The target is a 5'-deoxynucleotidase from Bacteria candidate phyla.

Target sequence: MPDIDWEKIVKFVSEIYMLKRNRHEGFRLAGVEHPDSLADHITIAAQLAYIIGELEGLDGKTCATMVIFHDNGEVRTTDQHKVAARYIDKDKAEHQALTDQMDFLPPAIRTKIIDLYDQCENHSSPEGIVAKDADWLEAALQAKIYSEQGYQNLETWVQNVSQSLKTKSAKKLLAQIKVMDNFTTVWWKGLNISREEVYGK

Starting nanobody, numbered sequentially along the chain: QVQLVESGGGLVQAGDSLRLSCAASGRTDSLIVMGWFRQAPGKERERVASIQVDDGRTDYADSVKGRFTISRDNAKRTLYLQMNTLKPEDTAVYYCAAVDDDIDLYWGQGTQVTVSS

The predicted pose of the binder on its target:
């Protein structure tokens, strides 16, 4: 029976709180001053991965779990926007950071997380393809929200994601959003929330 | 790569019916969803109806449900909007929209619908 090094697990847990502090830096290039955190992005992207995975007839739990861990290297490297990536080997740095971070975890858990990470980043399984689509799709939808809030020059985010998506379900979701009025508010404008029904008179 | 041309707009009385057409040309086999939007003066463009190209499933804005019907003739590559029981608030420029399998959005030039009371 392997001994658990609980001190190392506490270090891992402490480290991943940086996901709540590190920003989604690509949006700063568009002038977004307070972009969403990596944790904000991961939370929504993981739900998208679950849904798309199930729609594709795959294991949505596996797809979501891939997304949950896919940005862990960015705890140490931060999220490097495309201009910064011209001056550093971003992919190598993020992979090395993830690998070093996983040394805090028991070997069996470490192996499983690295395998999930590699499948997502390399598109090497159907679930990995779904996870990557969900990751990209979340960024496009967040860009659309910022655009609807009045930020300019975000059209290329949505266009680039549109061209990169591989799964039928992710494509249909984004295509449906494009034929709707407004993404940010569409969920509640069809609810029965008239003043009379909410307040009684 | 896809061109959309609307027709069928005009001036009508409240309670009248009108049918809009949208002729699609170019790489129309790649389209996955089409729809109608409208824009009244001083207002934002809003969705009226949409249709899935593969299975014909439709969706409608609440303001037009029961009065408007979207349909598509696959052989003619034409999208229709049948507008019944028209109201003055339906007055707008109506636009055809389409999305292809690369998720590119195409717009027509628009056709004016004016409903007088």
């Amino acid at each position: 029976m392997p001994d658990i090094d609980w001190e190392k697990i506490v270090k891992f847990v402490s480290e991943i709180y940086m996901l709540k502090r590190n920003r989604h830096e690509g949006f700063r290039l568009a002038g977004v001053e307070h972009p969403d955190s990596l944790a904000d992005h991961i939370t929504i992207a993981a739900q998208l991965a679950y849904i798309i995975g199930e729609l594709e007839g795959l294991d949505g739990k596996t797809c979501a779990t891939m997304v949950i861990f896919h940005d862990n290297g960015e705890v140490r490297t931060t999220d490097q926007h495309k201009v910064a990536a011209r001056y550093i080997d971003k992919d190598k740095a993020e992979h090395q950071a993830l690998t070093d971070q996983m040394d805090f975890l028991p070997p069996a858990i470490r192996t499983k997380i690295i395998d999930l990470y590699d499948q997502c980043e390399n598109h090497s399984s159907p679930e990995g393809i779904v996870a990557k689509d969900a990751d990209w799709l979340e960024a496009a939808l967040q860009a659309k929200i910022y655009s609807e809030q009045g930020y300019q020059n975000l059209e290329t985010w949505v266009q680039n994601v549109s061209q990169s998506l591989k799964t039928k379900s992710a494509k249909k979701l984004l295509a449906q959003i494009k034929v709707m009025d407004n993404f940010t508010t569409v969920w509640w404008k069809g609810l029965n929330i008239s003043r009379e029904e909410v307040y009684g008179k | 790569q896809v061109q959309l041309v609307e027709s069928g707009g005009g001036l009508v009385q409240a309670g009248d019916s009108l049918r809009l057409s949208c002729a699609a040309s170019g790489r129309t086999d790649s389209l996955i969803v089409m729809g109608w939007f409208r824009q009244a003066p001083g207002k934002e463009r809003e969705r009226v109806a949409s249709i899935q190209v593969d299975d014909g499933r439709t969706d409608y804005a609440d303001s037009v449900k029961g009065r408007f019907t979207i349909s598509r003739d696959n052989a003619k590559r034409t999208l229709y909007l049948q507008m019944n029981t028209l109201k003055p608030e339906d007055t707008a420029v109506y636009y055809c929209a389409a999305v292809d399998d690369d998720i590119d959005l195409y717009w027509g030039q628009g056709t004016q619908v004016t409903v007088s009371s």

All structures and changes in binding described here are computed predictions, not measurements.

The first step makes two swaps in the nanobody, S50I in CDR2 and L105Y in CDR3, and the pair is disfavored by the calculation. In the starting design, S50 only grazes the target's Q176 and V179, and L105 lies at the edge of the target's K178. The variant cannot be placed reliably on the target, so there are no new contacts to inspect. Both replacements are bulkier and may crowd the interface, but their effects cannot be separated. The starting design remains the current lead.

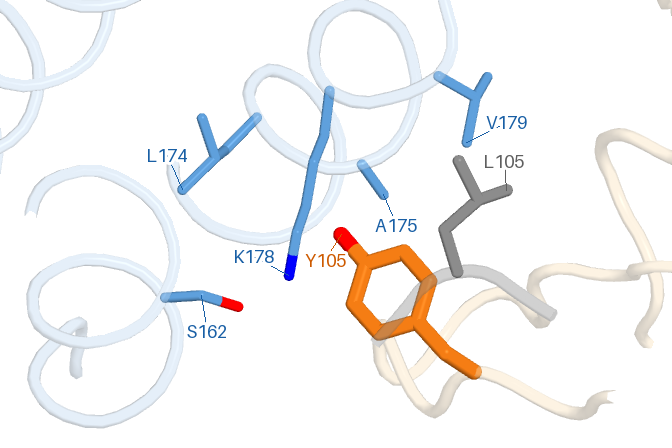
L105Y beside target residues S162, L174, A175, K178 and V179, with the old side chain in gray, the new one in orange and the target's residues in blue. Here and below, any dashes link polar atoms that lie close in one sampled model; the description keeps to bonds found in a majority of the models.

Next comes S50N alone, which the calculation strongly favors. Where serine hardly reached the target, asparagine rests against its V179. Elsewhere, the binder's D101 gains a backbone hydrogen bond to the target's K171. Asparagine is a little longer than serine and still polar, which plausibly suits a spot between a hydrophobic valine and the amide of Q176. S50N is carried forward into the current lead.

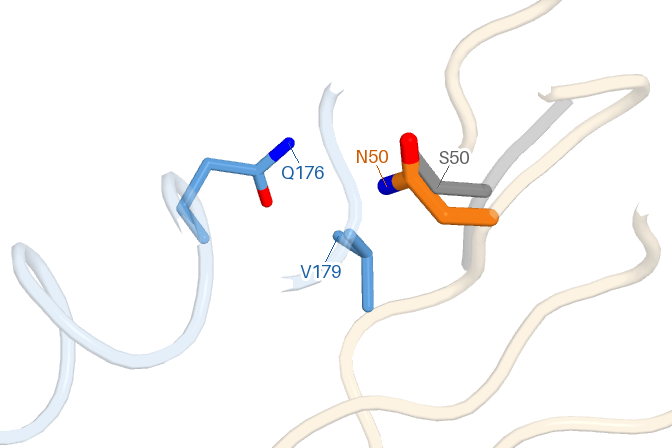
S50N with target residues Q176 and V179.

The third step combines V33D in CDR1, N50D in CDR2, and D101Y and I103V in CDR3. This set is heavily disfavored by the calculation. In the current lead, V33 sits against the target's A175 and V179, N50 against V179, and I103 against S162, K171, L174, A175 and K178, while the backbones of D101 and I103 bond to K171 and K178. No dependable binding geometry emerges for the variant. Putting carboxylates against a hydrophobic patch is a likely cost, since charged groups give up water reluctantly, but no single swap can be blamed.

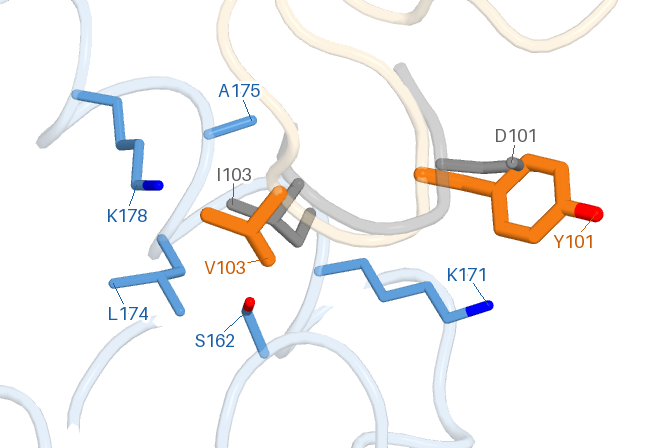
I103V and D101Y, laid onto the earlier design's pose, with target residues S162, K171, L174, A175 and K178.

Two CDR3 swaps follow, I103L and L105M, and together they are favored by the calculation. L103 keeps isoleucine's contacts with the target's S162, K171, L174 and A175. It no longer packs against K178, though its backbone hydrogen bond to that residue survives. M105 now lies against both K178 and V179, where leucine only brushed K178. Methionine's long, flexible side chain may fit well along the hydrocarbon stem of the lysine. The credit belongs to the pair, and both join the current lead.

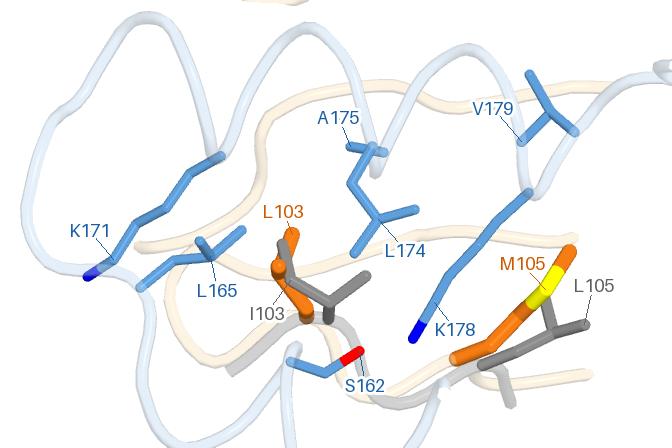
I103L and L105M with target residues S162, L165, K171, L174, A175, K178 and V179.

With D102S, also in CDR3, the calculation is essentially indifferent. Aspartate makes only glancing contact with the target's S162, and serine is just as marginal beside S162 and Q163. Removing the charge seems to matter little at the rim of the interface. The current lead keeps D102.

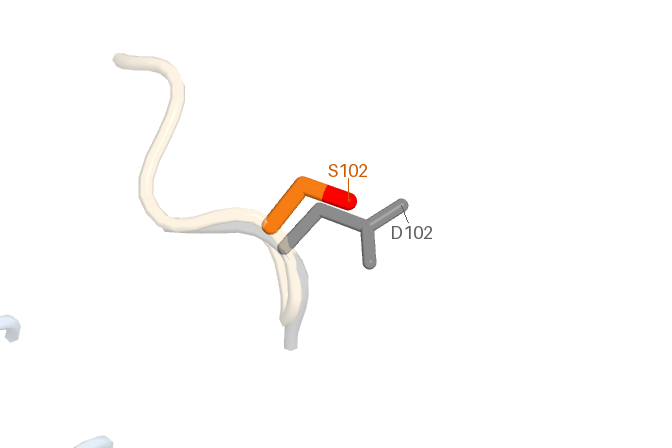
D102S, with no target residue close enough to be drawn.

The sixth step, I32V in CDR1, is disfavored by the calculation. I32 packs against the target's K172 and A175, whereas valine, one carbon smaller, only skims them. This suggests that position 32 needs enough reach to meet the target helix. The swap is dropped.

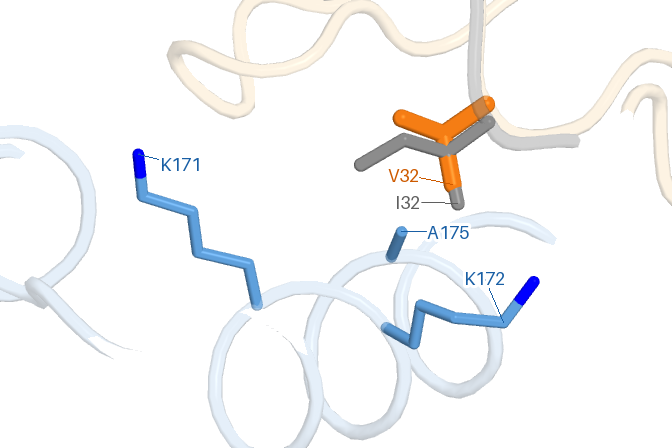
I32V with target residues K171, K172 and A175.

Now I32L in CDR1 is tried along with D54E, D55S and R57I in CDR2, and the calculation favors the group. L32 stays on the target's A175 and shifts from K172 to K171. D54 formed a salt bridge with the target's K172, and the longer E54 bridges to K168 as well. The binder's Q52 loses its hydrogen bond to K172 but keeps the one to Q176. Positions 55 and 57 have no lasting contact with the target before or after. The extra reach of glutamate toward a pair of lysines is an attractive explanation, although this step does not isolate it. All four swaps enter the current lead.

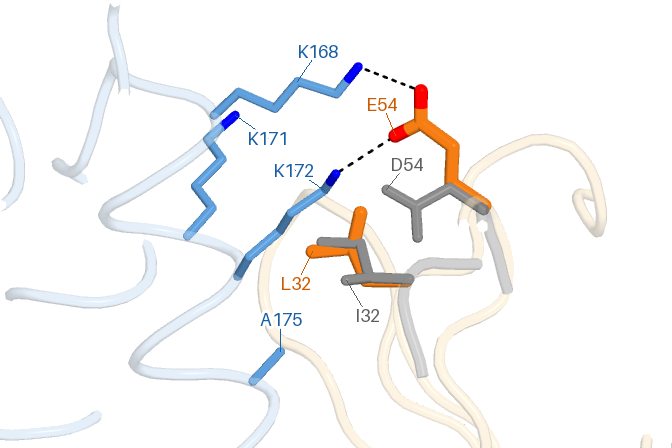
I32L and D54E with target residues K168, K171, K172 and A175.

D102T is neither favored nor disfavored by the calculation. Threonine, like the aspartate it replaces, just brushes the target's S162. As with serine, a small neutral side chain appears to serve about as well as an acidic one here, and the current lead is unchanged.

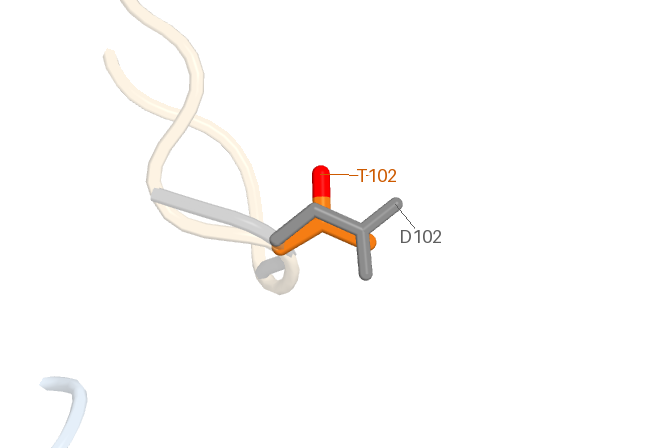
D102T, with no target residue near enough to appear.

The ninth step pairs L103A with M105I, a combination the calculation disfavors. Of leucine's packing partners on the target, S162, K171, L174 and A175, alanine retains only L174, along with the backbone hydrogen bond to K178. I105 still meets K178 but no longer reaches V179. The binder's L32 picks up the target's K172, and D102 gains a backbone hydrogen bond to S162, but the E54 salt bridge to K168 and the D101 backbone bond to K171 disappear. The new contacts apparently do not make up for these losses and the thinner hydrophobic packing. Neither swap is kept.

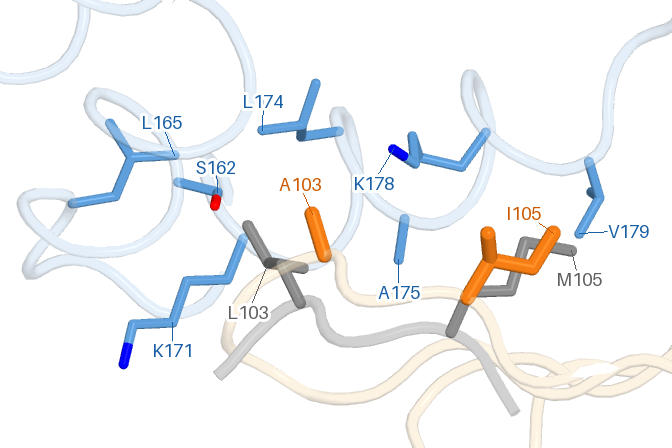
L103A and M105I with target residues S162, L165, K171, L174, A175, K178 and V179.

N50K comes next and is disfavored by the calculation. In the current lead, N50 both hydrogen bonds to the target's Q176 and packs against V179. Lysine preserves the bond but loses the packing, and its neighbors adjust. The binder's R47 gains a hydrogen bond to the backbone of V179, Q52 trades its bond to Q176 for simple packing, E54 lets go of K168, and M105 leaves V179. A long, charged side chain seems to unsettle a site that the compact amide fits. N50 stays.

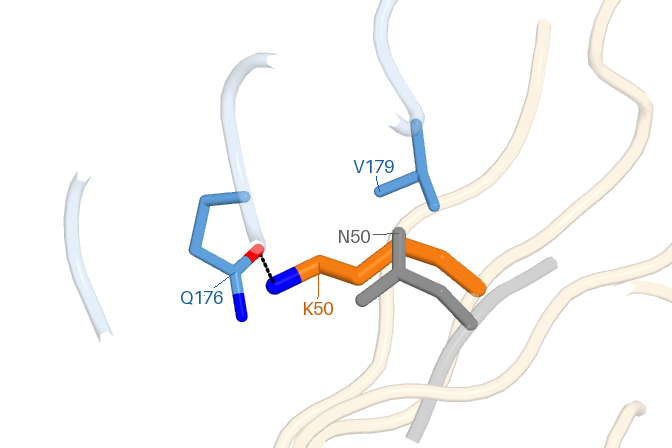
N50K with target residues Q176 and V179.

The eleventh step joins Q52N to D102S, and the calculation strongly disfavors the result. Q52 hydrogen bonds to the target's Q176, but asparagine, with the same amide on a shorter stem, holds no stable contact. S102 remains at the fringe of S162. The binder also loses the E54 salt bridge to K168 and the M105 contact with V179. Because D102S alone made little difference on an earlier lead, Q52N is the more likely cause, probably through lack of reach. Both swaps are set aside.

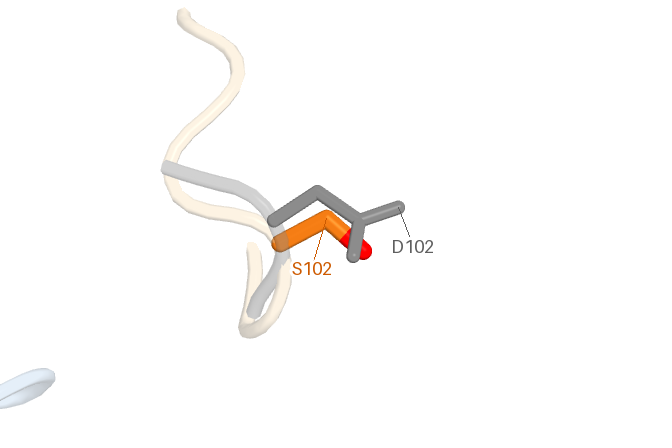
D102S, shown without target residues because none is close enough.

N50S, Q52D, D102L and L103Q are then made together and are sharply disfavored by the calculation. S50 still bonds to the target's Q176 but gives up V179. D52 exchanges the bond to Q176 for a salt bridge with K172, and L102 grazes Q163 instead of S162. Q103 keeps the packing on S162 and L174 and the backbone bond to K178, and it adds a hydrogen bond to the backbone of K171, but it no longer packs against K171 or A175. The binder's D101 also loses its backbone bond to K171. The blame cannot be divided, yet the step shows that new polar contacts need not raise predicted affinity when other contacts are surrendered. The current lead stands.

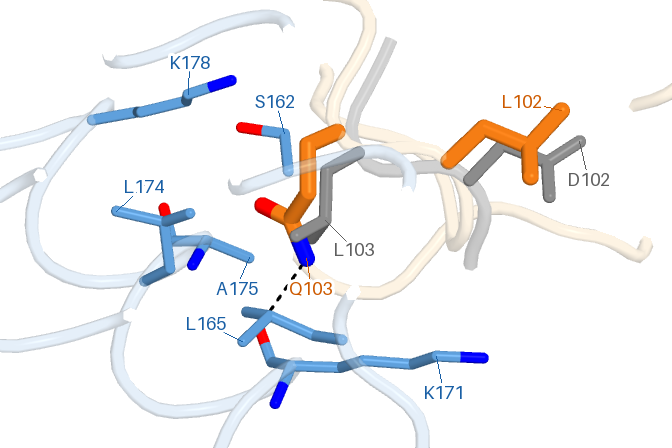
L103Q and D102L with target residues S162, L165, K171, L174, A175 and K178.

The single swap L32V is strongly disfavored by the calculation. Leucine lies against the target's K171 and A175, and valine against K172 and A175. That modest shift does not by itself explain so large a drop. Still, valine has now fallen behind both isoleucine and leucine, which points to a preference for the larger aliphatic side chains. L32 is retained.

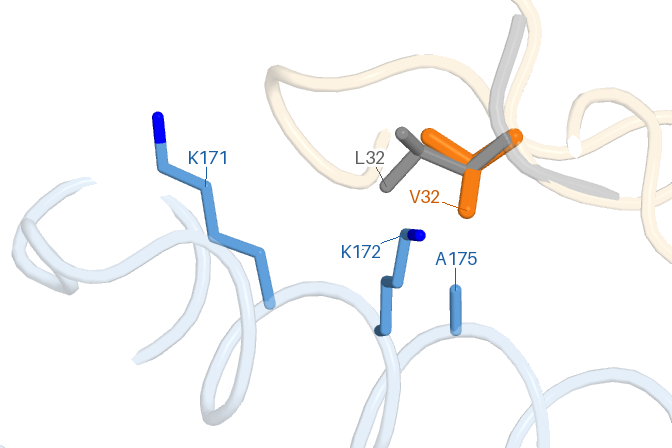
L32V with target residues K171, K172 and A175.

The fourteenth step, N50S, restores the starting residue, and the calculation disfavors it. Serine makes only faint contact with the target's Q176 and V179, in place of asparagine's hydrogen bond and packing. The binder's Q52 also loses its bond to Q176, and E54 its salt bridge to K168. This agrees with the second step and suggests that N50 helps hold the neighboring CDR2 contacts in position. It remains in the current lead.

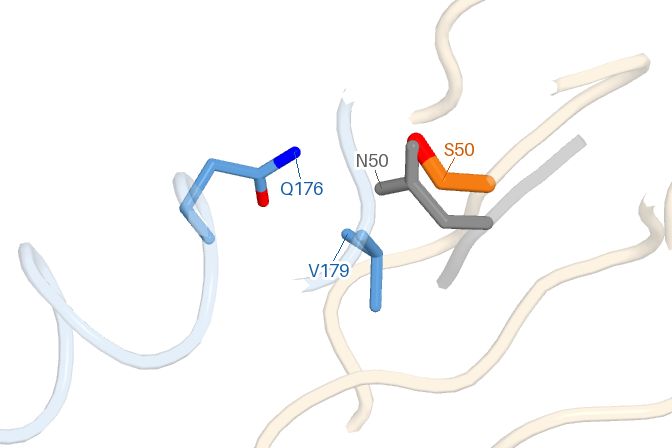
N50S with target residues Q176 and V179.

Combining N50R with D101Y is heavily disfavored by the calculation. The current lead has N50 engaging the target's Q176 and V179 and the D101 backbone bonded to K171, but the variant yields no trustworthy model of the complex. Arginine may be too long and charged for position 50, as lysine seemed to be. D101Y has appeared only alongside other swaps, so its share is unknown. Neither is carried forward.

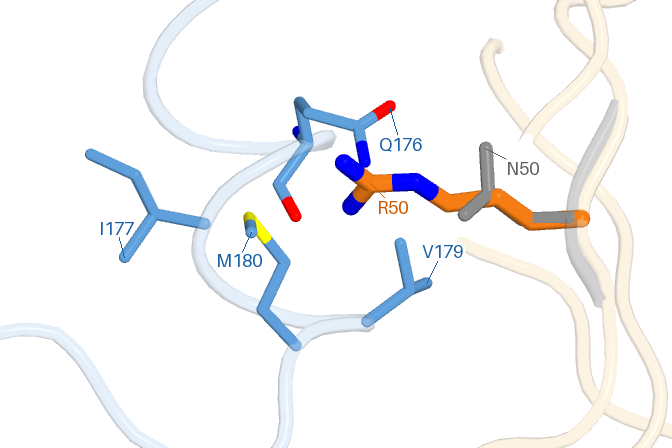
N50R, laid onto the earlier design's pose, with target residues Q176, I177, V179 and M180.

D101H, made on its own, is disfavored by the calculation. Histidine keeps the same backbone hydrogen bond to the target's K171, so the contacts do not account for the difference. One possibility is that aspartate's negative charge suits this lysine-rich face of the target, and another is that it helps shape CDR3. D101 stays.

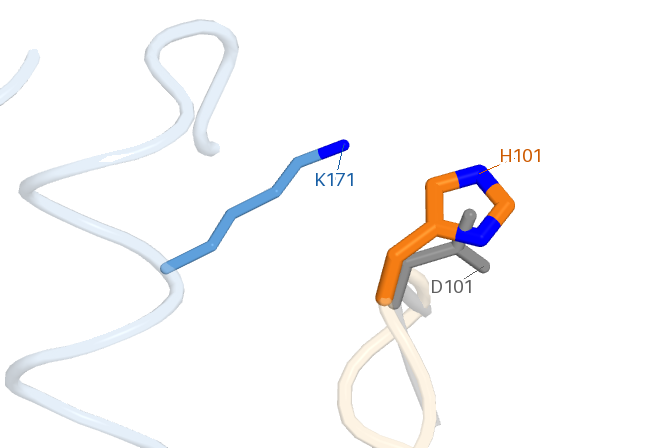
D101H with target residue K171.

The best design overall is the one reached in the seventh step. It carries I32L, S50N, D54E, D55S, R57I, I103L and L105M, is strongly favored over the starting nanobody by the calculation, and has a confidently predicted interface.

Final sequence: QVQLVESGGGLVQAGDSLRLSCAASGRTDSLLVMGWFRQAPGKERERVANIQVESGITDYADSVKGRFTISRDNAKRTLYLQMNTLKPEDTAVYYCAAVDDDLDMYWGQGTQVTVSS

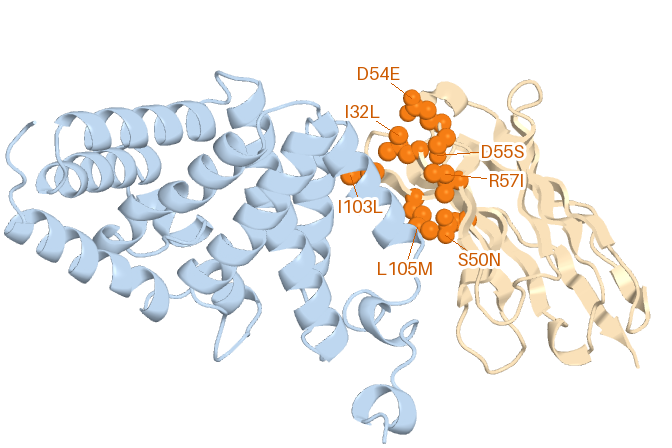
The whole final complex, with the target in pale blue, the binder in pale orange and the side chains that differ from the start as orange spheres.

On this target, the predictions favor a binder that covers the hydrophobic helical surface at L174, A175 and V179, together with the stems of K171 and K178. In the nanobody, that means leucine at 32 and 103 and methionine at 105, supported by V33, V99 and the framework residue F37, whose individual roles are not isolated here. Backbone hydrogen bonds link the binder's R47, D101 and L103 to the target's D181, K171 and K178, respectively.

Around that core, the predictions favor polar side chains of the right length: asparagine at 50 to meet the target's Q176 and V179, glutamine at 52 to reach Q176, and glutamate at 54 to span K168 and K172. Aspartate is preferred to histidine at 101, while 102 accepts aspartate, serine or threonine about equally. The predictions argue against valine at 32 and against serine or lysine at 50. Less certainly, because the evidence comes from combined swaps, they also argue against shortening 52, making 103 small or polar, and placing bulky or charged groups at 50 or an acid at 33.